Scientist: How does a binder grip a surface where greasy side chains lie among charged ones, without burying a charge that has no partner? That is the problem at this mostly helical site on a bacterial DUF86 domain-containing protein. Our binder is a nanobody, numbered sequentially along its chain.

The target sequence is MAIDNITRLHHMIDAAKEAIAFANGKCREDLESDRLLLLALVKDLEIIGEAASKLTPEIRACYPQLPWIDIITMRNRLVHEYFGIDESIVWDTVTKDLHPLIEELEIILQHETVNAN

The starting nanobody is QVQLQESGGGLVQPGSSLRLSCAASGFTFEWFAMAWVRQAPGKGPEWVSSISGDGDKTWYATSVKGRFSISRDNPSKTLYLQMNSLRPEDSAVYYCARGFLFAGGLVLAYRGQGTQVTVSS

The predicted pose of the binder on its target:
């Protein structure tokens, strides 16, 4: 149970770092012309949301400073059934929201690793 | 450790202006949204205003829109609230809080000791 949470926190951090790396040196307009980039970013954001959904409710309750529901349900705001992928939300999430997410997840991971030992 | 310290409150007359400040430390200030929350005696906390990490987006409660202005100075790790045209109903302890803005959702955490604003004739 605690080991599963640590693994999922690592999955979130790794996907967030990968998305930032993929966007490095790019601009917002590249999401319109580079479909491979867009889909790669969306996939990493989906990995973050799915890993967060698999954390125990207890660990999410311990760290209420994170907007867990918004993280878990993020895909519903990125991909519209009739309008496709919202490139602006994808770009803003990757370039603005993933940095503070990584900062908080690394603190949580360090705290949880110490407690598990 | 996240630390927030509010200042700039005082006793003023209706129609006056005040500028609140919040000094922040213990986190990468420019990566996080920030907010002002106020609490009058016998009332629950009331969200007043928020600002995105880069300062590009601001939000206001309807009760203060047009009178209050939120801003931040990221190099000095300082959040501000400019309060103009103050009214007696603005009297409260004002707290700053760190916001986690993610994909359109906002969660507030960590507040300071607060600063008292009293508006009376």
């Amino acid at each position: 149970m605690a080991i599963d949470n640590i693994t999922r926190l690592h999955h979130m951090i790794d996907a967030a770092k990968e998305a930032i790396a993929f966007a490095n040196g790019k601009c917002r307009e590249d999401l319109e012309s580079d479909r491979l980039l867009l889909l790669a970013l969306v996939k990493d954001l989906e990995i973050i949301g799915e890993a967060a959904s698999k954390l125990t409710p207890e660990i999410r309750a311990c760290y209420p400073q994170l907007p867990w529901i918004d993280i878990i349900t993020m895909r519903n705001r990125l991909v519209h059934e009739y309008f496709g992928i919202d490139e602006s939300i994808v770009w803003d999430t990757v370039t603005k929201d993933l940095h503070p997410l990584i900062e908080e997840l690394e603190i949580i991971l360090q705290h949880e690793t110490v407690n598990a030992n | 450790q996240v630390q927030l310290q509010e200042s700039g409150g005082g006793l003023v007359q209706p129609g006056s202006s005040l500028r609140l400040s919040c000094a922040a430390s213990g986190f990468t200030f420019e990566w996080f949204a920030m907010a002002w929350v106020r609490q009058a005696p016998g009332k629950g906390p009331e969200w007043v205003s928020s600002i995105s990490g880069d300062g590009d987006k601001t939000w206001y409660a309807t009760s203060v829109k047009g009178r209050f202005s939120i801003s931040r100075d990221n190099p000095s790790k300082t959040l501000y609230l400019q309060m103009n045209s103050l009214r007696p109903e603005d009297s409260a302890v004002y707290y700053c809080a760190r916001g986690f803005l993610f994909a359109g959702g906002l969660v507030l955490a960590y507040r300071g000791q607060g600063t008292q604003v009293t508006v009376s004739s």

Colleague: The structures and binding effects here are all model predictions, so experiments might show something different. At the start, the binder's CDR1 lies against target H99, P100, E103 and E104, CDR2 reaches target K96, and CDR3 covers a hydrophobic patch around target P67, I71 and M74. Each trial mutates the best design so far, the template, and is compared with it.

Scientist: Does the F27->H/G105->I variant lose affinity for the target?

Colleague: Yes, predicted affinity falls sharply. In the template, F27 in CDR1 only grazes target E103, and G105 in CDR3 only grazes target D70. The variant cannot be placed reliably, so contacts don't reveal which mutation is responsible.

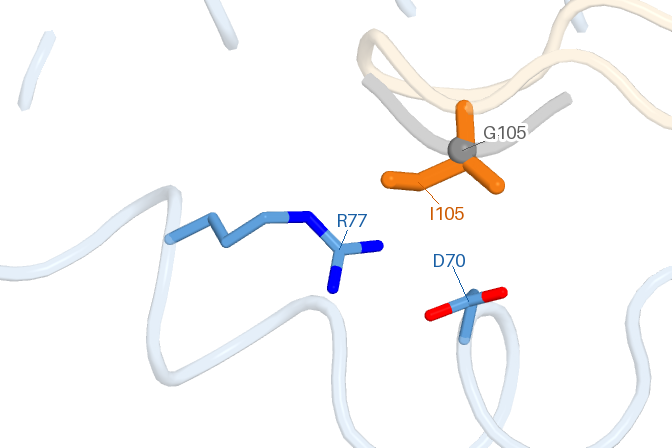
Binder G105->I near target D70 and R77, with the old side chain gray, the new one orange and target residues blue. Dashes in these pictures mark polar contacts in a single prediction; some don't hold up in repeat predictions, and the text doesn't count them.

Scientist: I only have budget for variants that improve binding. Does W31->I qualify?

Colleague: It doesn't; predicted binding is flat. Isoleucine in CDR1 rests on target H99, P100 and E103 just as tryptophan does, suggesting that the large ring is dispensable. Binder K57 also comes near the like charge of target K96. The template stays.

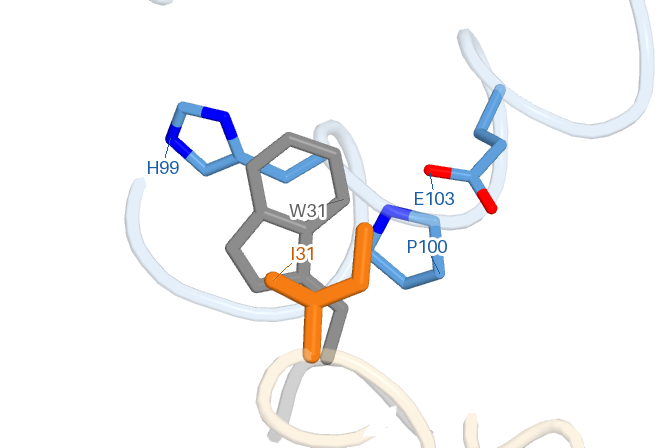
Binder W31->I beside target H99, P100 and E103.

Scientist: Is W31->L/R98->K/L106->Y predicted to strengthen or weaken binding?

Colleague: Neither; predicted binding stays about the same. Leucine keeps target H99 and P100 but lets go of E103. In CDR3, lysine preserves arginine's salt bridge to target E104, position 106 still just brushes target D70, and V107 gains target L66. These look like broadly equivalent exchanges, and none is kept.

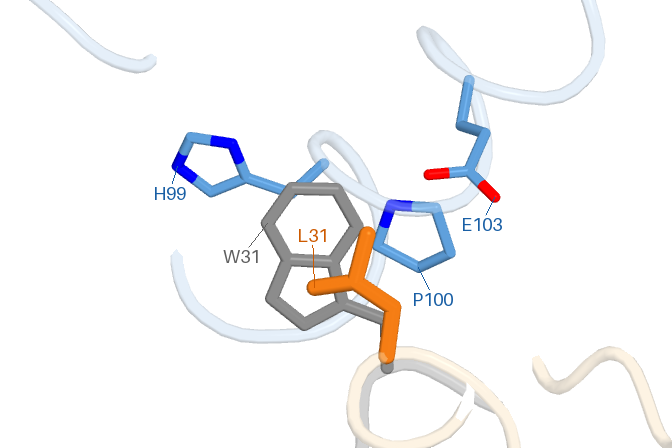
Binder W31->L with target H99, P100 and E103.

Scientist: Does F32->V lose affinity?

Colleague: Yes, the predicted loss is large. This CDR1 ring lies against target P100, E103 and E104, and with valine no dependable binding arrangement emerges. A short, branched side chain probably cannot span that stretch of helix.

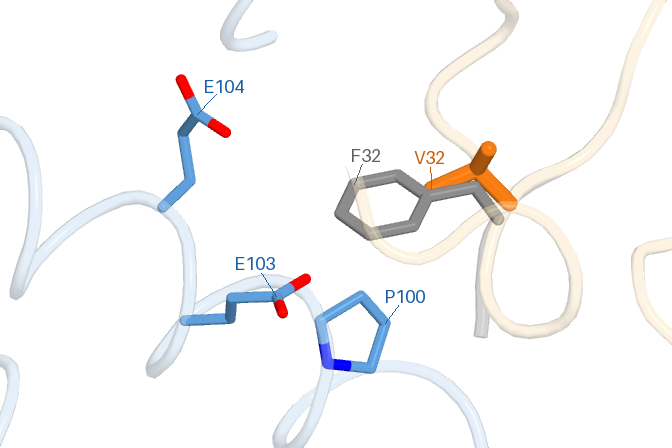
Binder F32->V beside target P100, E103 and E104.

Scientist: Does F27->N earn a place in my budget?

Colleague: It doesn't; modelled binding drops steeply, and the complex becomes uncertain. F27 hardly meets target E103, so direct contact explains little. Since the earlier histidine variant also fares badly, I suspect phenylalanine supports the shape of CDR1.

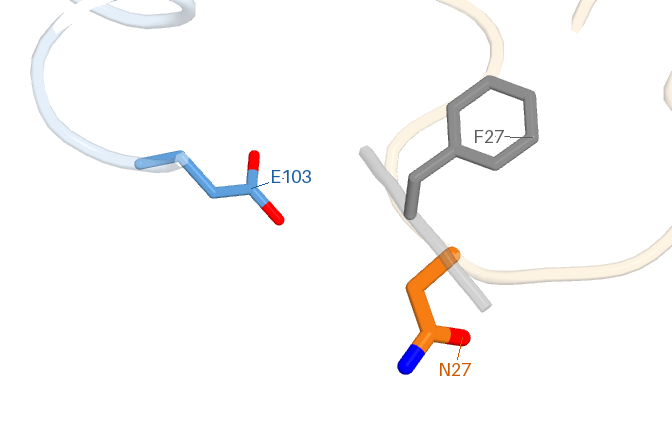
Binder F27->N near target E103.

Scientist: Should F100->W/G105->Y strengthen or weaken binding?

Colleague: It is predicted to weaken it greatly. Binder F100 nestles among target L66, P67, P100, L101 and E104, while G105 skims target D70. With both enlarged, the nanobody has no convincing placement. Crowding is plausible, but either mutation could cause it.

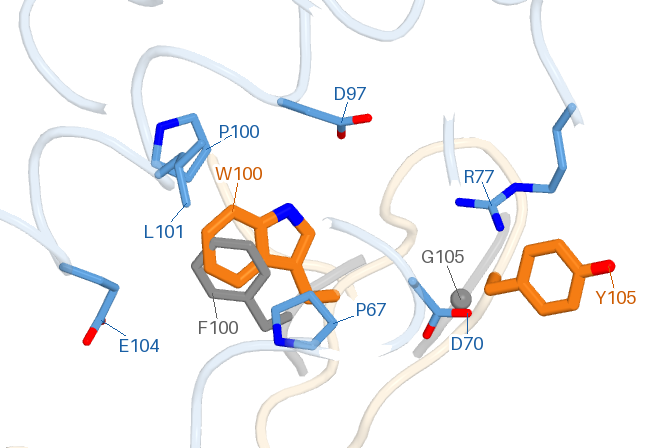
Binder F100->W/G105->Y amid target P67, D70, R77, D97, P100, L101 and E104.

Scientist: Does W31->I/G55->S/G105->R lose affinity?

Colleague: No, it gains predicted affinity and becomes the template. Where glycine offered almost nothing, R105 lies against target D70 and forms a salt bridge with it, despite the nearby positive charge of target R77. I31 keeps tryptophan's partners, and position 55 in CDR2 still makes no lasting contact. Elsewhere, binder K57 pairs with target D92, and V107 leaves target Q65. Arginine is a tempting explanation, but no trial isolates it.

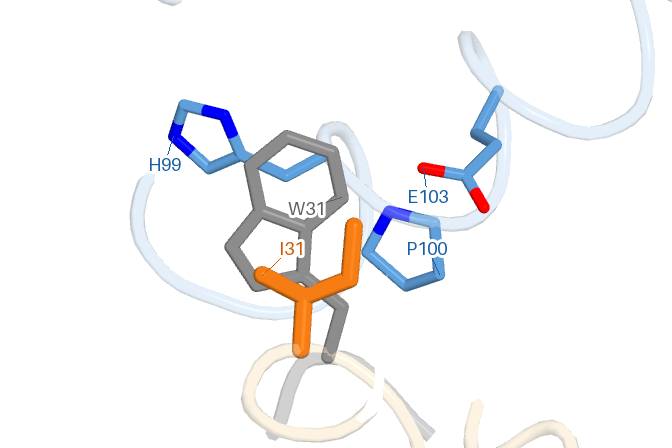
Binder W31->I against target H99, P100 and E103.

Scientist: Does F100->Y/F102->M/A103->I qualify as an improvement?

Colleague: It doesn't; predicted binding goes down. Y100 keeps its packing and adds a hydrogen bond to the backbone of target D97. M102 gains target P67 but gives up T93, L98 and L101, which the phenyl ring covered. I103 leans on target R77 and I89 but loses the backbone hydrogen bond to R77. The salt bridges from binder D54 and K57 also vanish. The new contacts apparently don't repay those losses.

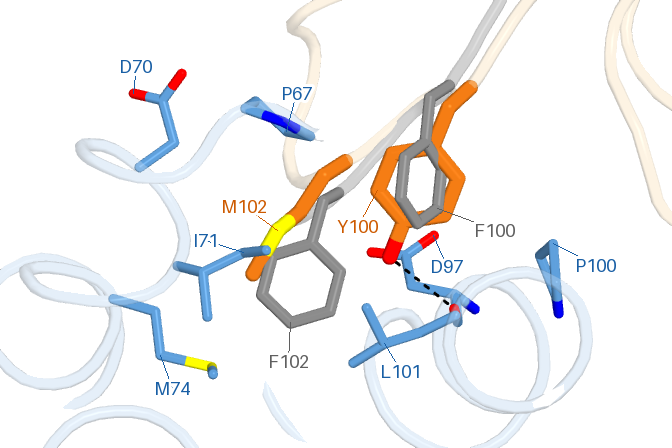
Binder F100->Y/F102->M among target P67, D70, I71, M74, D97, P100 and L101.

Scientist: Is the binder's L101->Y/A103->G variant predicted to strengthen or weaken binding?

Colleague: Predicted to weaken it, though the contacts don't say why. Tyrosine, like leucine, merely brushes target D97, and G103 retains the backbone hydrogen bonds to target R77 and D97. Glycine might make CDR3 floppier and costlier to order.

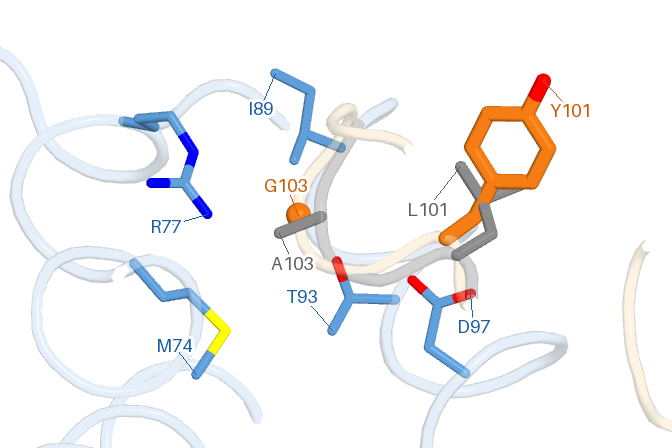
Binder L101->Y/A103->G near target M74, R77, I89, T93 and D97.

Scientist: Does F27->H/T28->V lose affinity?

Colleague: Yes, a great deal in the prediction. Binder T28 hydrogen-bonds to target E103 through both backbone and side chain. Valine has a similar shape but no hydroxyl, and scarcely reaches that glutamate, while H27 loses phenylalanine's faint contact. The missing bonds may matter, but every earlier variant replacing F27 also suffers badly.

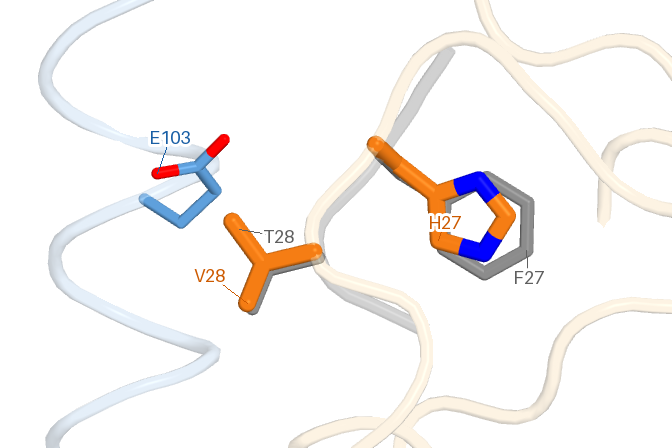
Binder F27->H/T28->V beside target E103.

Scientist: Is F100->I worth my budget?

Colleague: Not on this template; computed binding is flat. Isoleucine holds target P67 and reaches E104, but releases L66, P100 and L101. Binder Y110 gains a hydrogen bond to target E104, while I31, F32 and F102 each shed some packing. The trade seems even, and F100 stays.

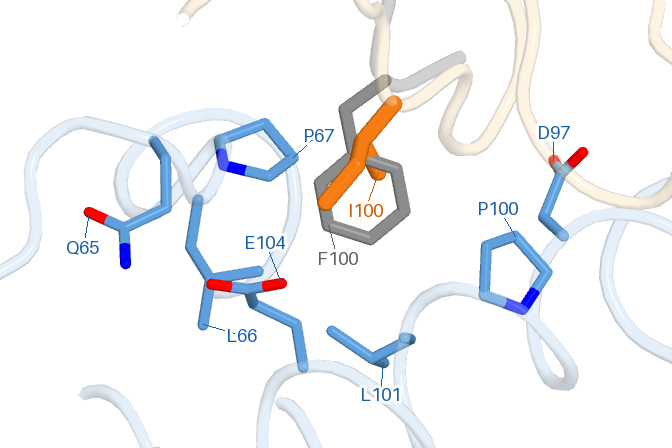
Binder F100->I among target Q65, L66, P67, D97, P100, L101 and E104.

Scientist: Would D56->I strengthen or weaken binding?

Colleague: It is predicted to weaken it. In the template, D56 in CDR2 forms a salt bridge with target K96. Isoleucine offers that lysine no complementary charge and makes no stable contact, which probably accounts for the loss.

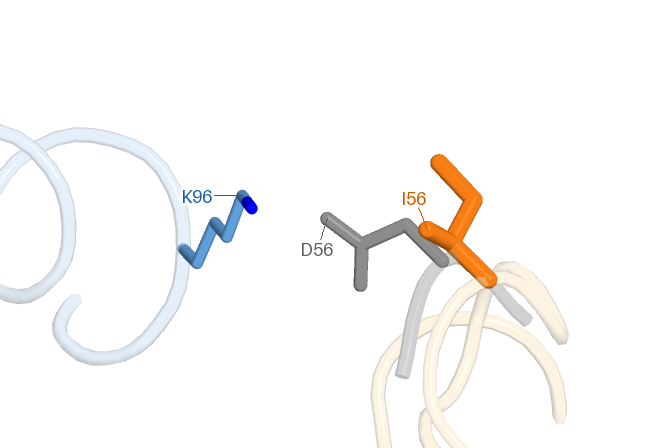
Binder D56->I near target K96.

Scientist: Does D56->T/A103->G lose affinity?

Colleague: Yes, predicted affinity is lost. Threonine is polar but neutral, and only grazes target K96. Binder D54 loses its bridge to that lysine too, and K57 brings a like charge close. G103 keeps its backbone bond to target D97 but not R77. Either mutation could contribute, as both positions feature in earlier setbacks.

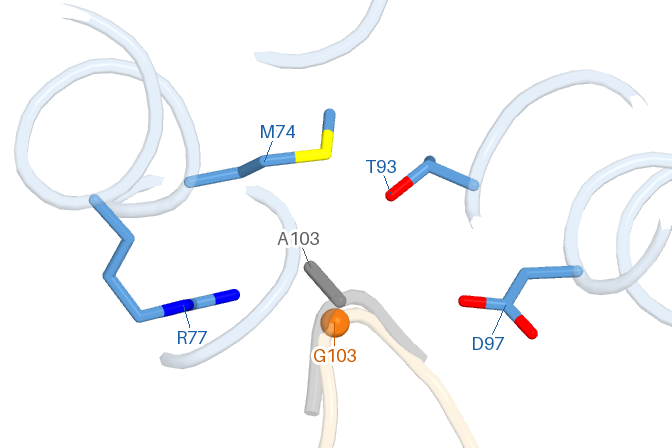
Binder A103->G with target M74, R77, T93 and D97.

Scientist: Does K57->F qualify for the budget?

Colleague: It doesn't; modelled binding goes down. The CDR2 lysine's salt bridge to target D92 gives way to a ring that just skims target K96, and binder F32 slips off target E104. This charged edge seems to suit an ion pair better than an aromatic group.

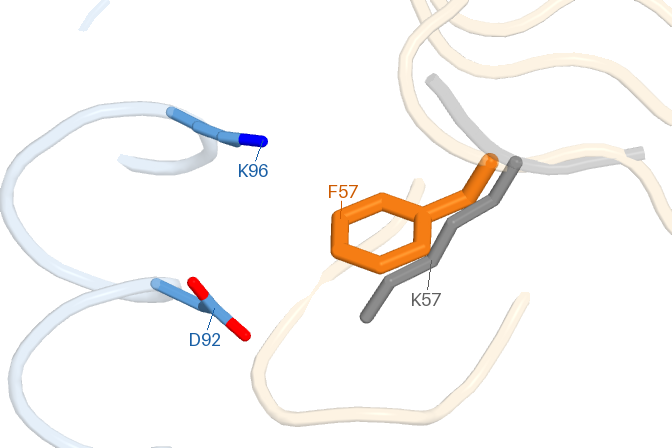
Binder K57->F near target D92 and K96.

Scientist: Is L101->I/A103->D/R105->E expected to strengthen or weaken binding?

Colleague: Expected to weaken it severely, with no trustworthy complex to inspect. In the template, binder L101 brushes target D97, A103 bonds to target R77 and D97, and R105 pairs with target D70. The mutations would put carboxylates near both aspartates, so repulsion is a reasonable inference.

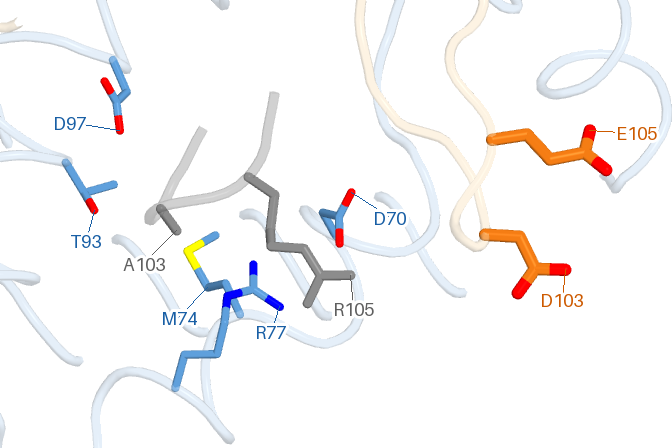
Binder A103->D/R105->E, laid onto the template's pose, with target D70, M74, R77, T93 and D97.

Scientist: Does L101->S/A109->G lose affinity?

Colleague: No, it is predicted to gain affinity, and this is the new template. Serine hydrogen-bonds to target D97, which leucine hardly touched, while G109 gives up alanine's contact with target Q65. Binder A103 adds packing against target M74 and a backbone bond to T93, and F102 leaves target D97. A small hydroxyl plausibly suits that carboxylate, though the glycine may also help the loop settle.

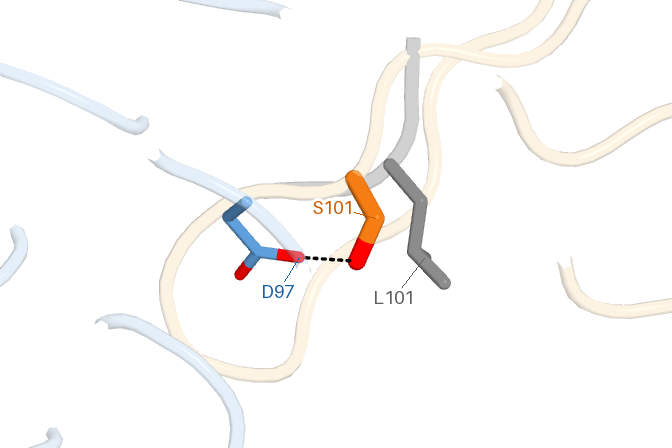
Binder L101->S beside target D97.

Scientist: If I pay only for improvements, does T28->H qualify?

Colleague: It doesn't; predicted binding falls. Histidine keeps the backbone and side-chain hydrogen bonds to target E103 and even adds packing against it, so the contacts leave this result unexplained.

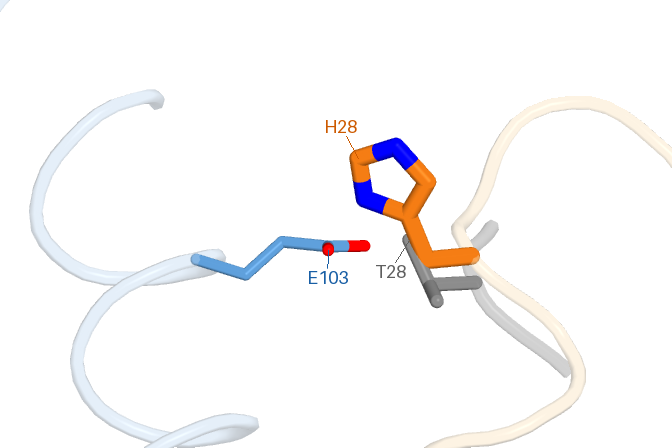
Binder T28->H beside target E103.

Scientist: On the current template, does F100->I strengthen or weaken binding?

Colleague: It is predicted to strengthen it, and the mutation is carried forward. Isoleucine retains target L66, P67 and E104 while releasing P100 and L101. Binder F102 now reaches target I48, V107 rests on target Q65, and Y110 hydrogen-bonds to that glutamine, although A103 leaves target M74. The same mutation is neutral earlier, so perhaps the loop can exploit a smaller side chain only with S101 and G109 present.

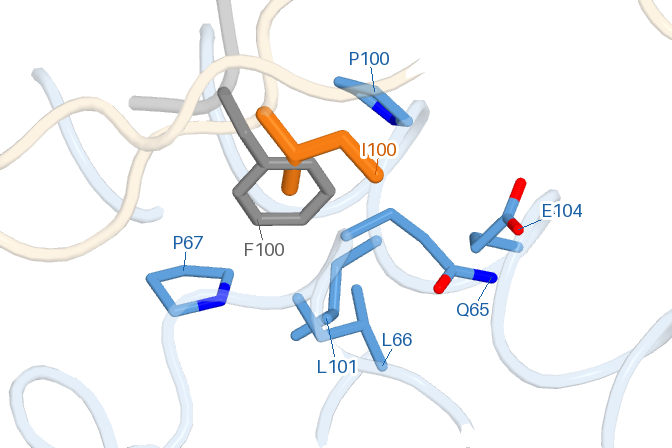
Binder F100->I with target Q65, L66, P67, P100, L101 and E104.

Scientist: Does T28->N/R98->H lose affinity?

Colleague: Yes, computed affinity drops heavily. N28 loses threonine's hydrogen bonds to target E103, and histidine, shorter than arginine and mostly neutral, loses the salt bridge to target E104. Binder I100 gains target P100, while V107 leaves target Q65. Releasing these neighboring glutamates is the likely cost, though I can't divide it between the mutations.

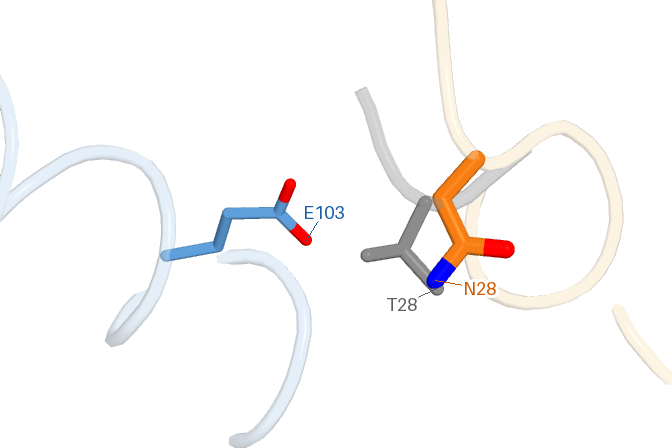
Binder T28->N near target E103.

Scientist: Which design comes out best overall?

Colleague: The one carrying W31->I/G55->S/F100->I/L101->S/G105->R/A109->G. Its predicted binding is far better than the starting nanobody's, and its interface is modelled with confidence.

Its sequence is QVQLQESGGGLVQPGSSLRLSCAASGFTFEIFAMAWVRQAPGKGPEWVSSISGDSDKTWYATSVKGRFSISRDNPSKTLYLQMNSLRPEDSAVYYCARGISFAGRLVLGYRGQGTQVTVSS

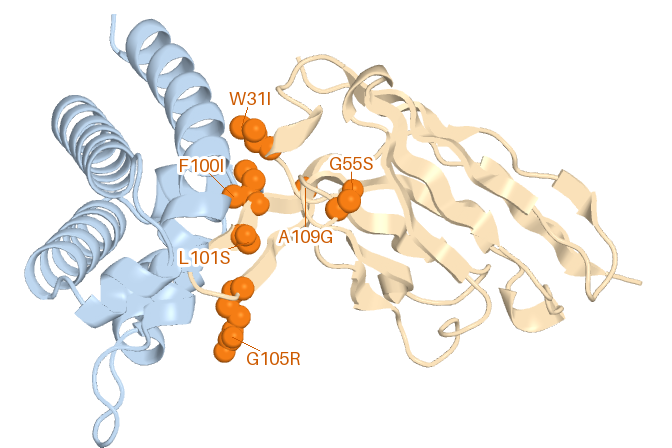
The final complex, with the target pale blue, the binder pale orange and side chains that differ from the start as orange spheres.

Scientist: So what does this target want from a binder?

Colleague: The predictions favor a hydrophobic center ringed by matched polar groups. Binder F102 covers the patch around target I48, I71, M74 and L98, and F32 supplies a ring against target P100 and E103. Binder position 31 tolerates a smaller hydrophobic side chain, and position 100 prefers isoleucine once S101 and G109 are in place. Small residues suit the area by target D97, where S101 offers a hydroxyl and A103 its backbone.

Around the rim, they favor binder T28 at target E103, a positive residue at 98 for target E104, and acidic D54 and D56 for target K96. Binder K57 and R105 are worth keeping, though their salt bridges do not persist in the final model, where R105 lies against target D70 and R77.

They argue against replacing binder F27 with a polar residue, shrinking F32 or stripping charge from CDR2. From combined mutations only, they also discourage bulky hydrophobic residues at binder position 105, glycine at 103, and acidic side chains facing target D70 and D97.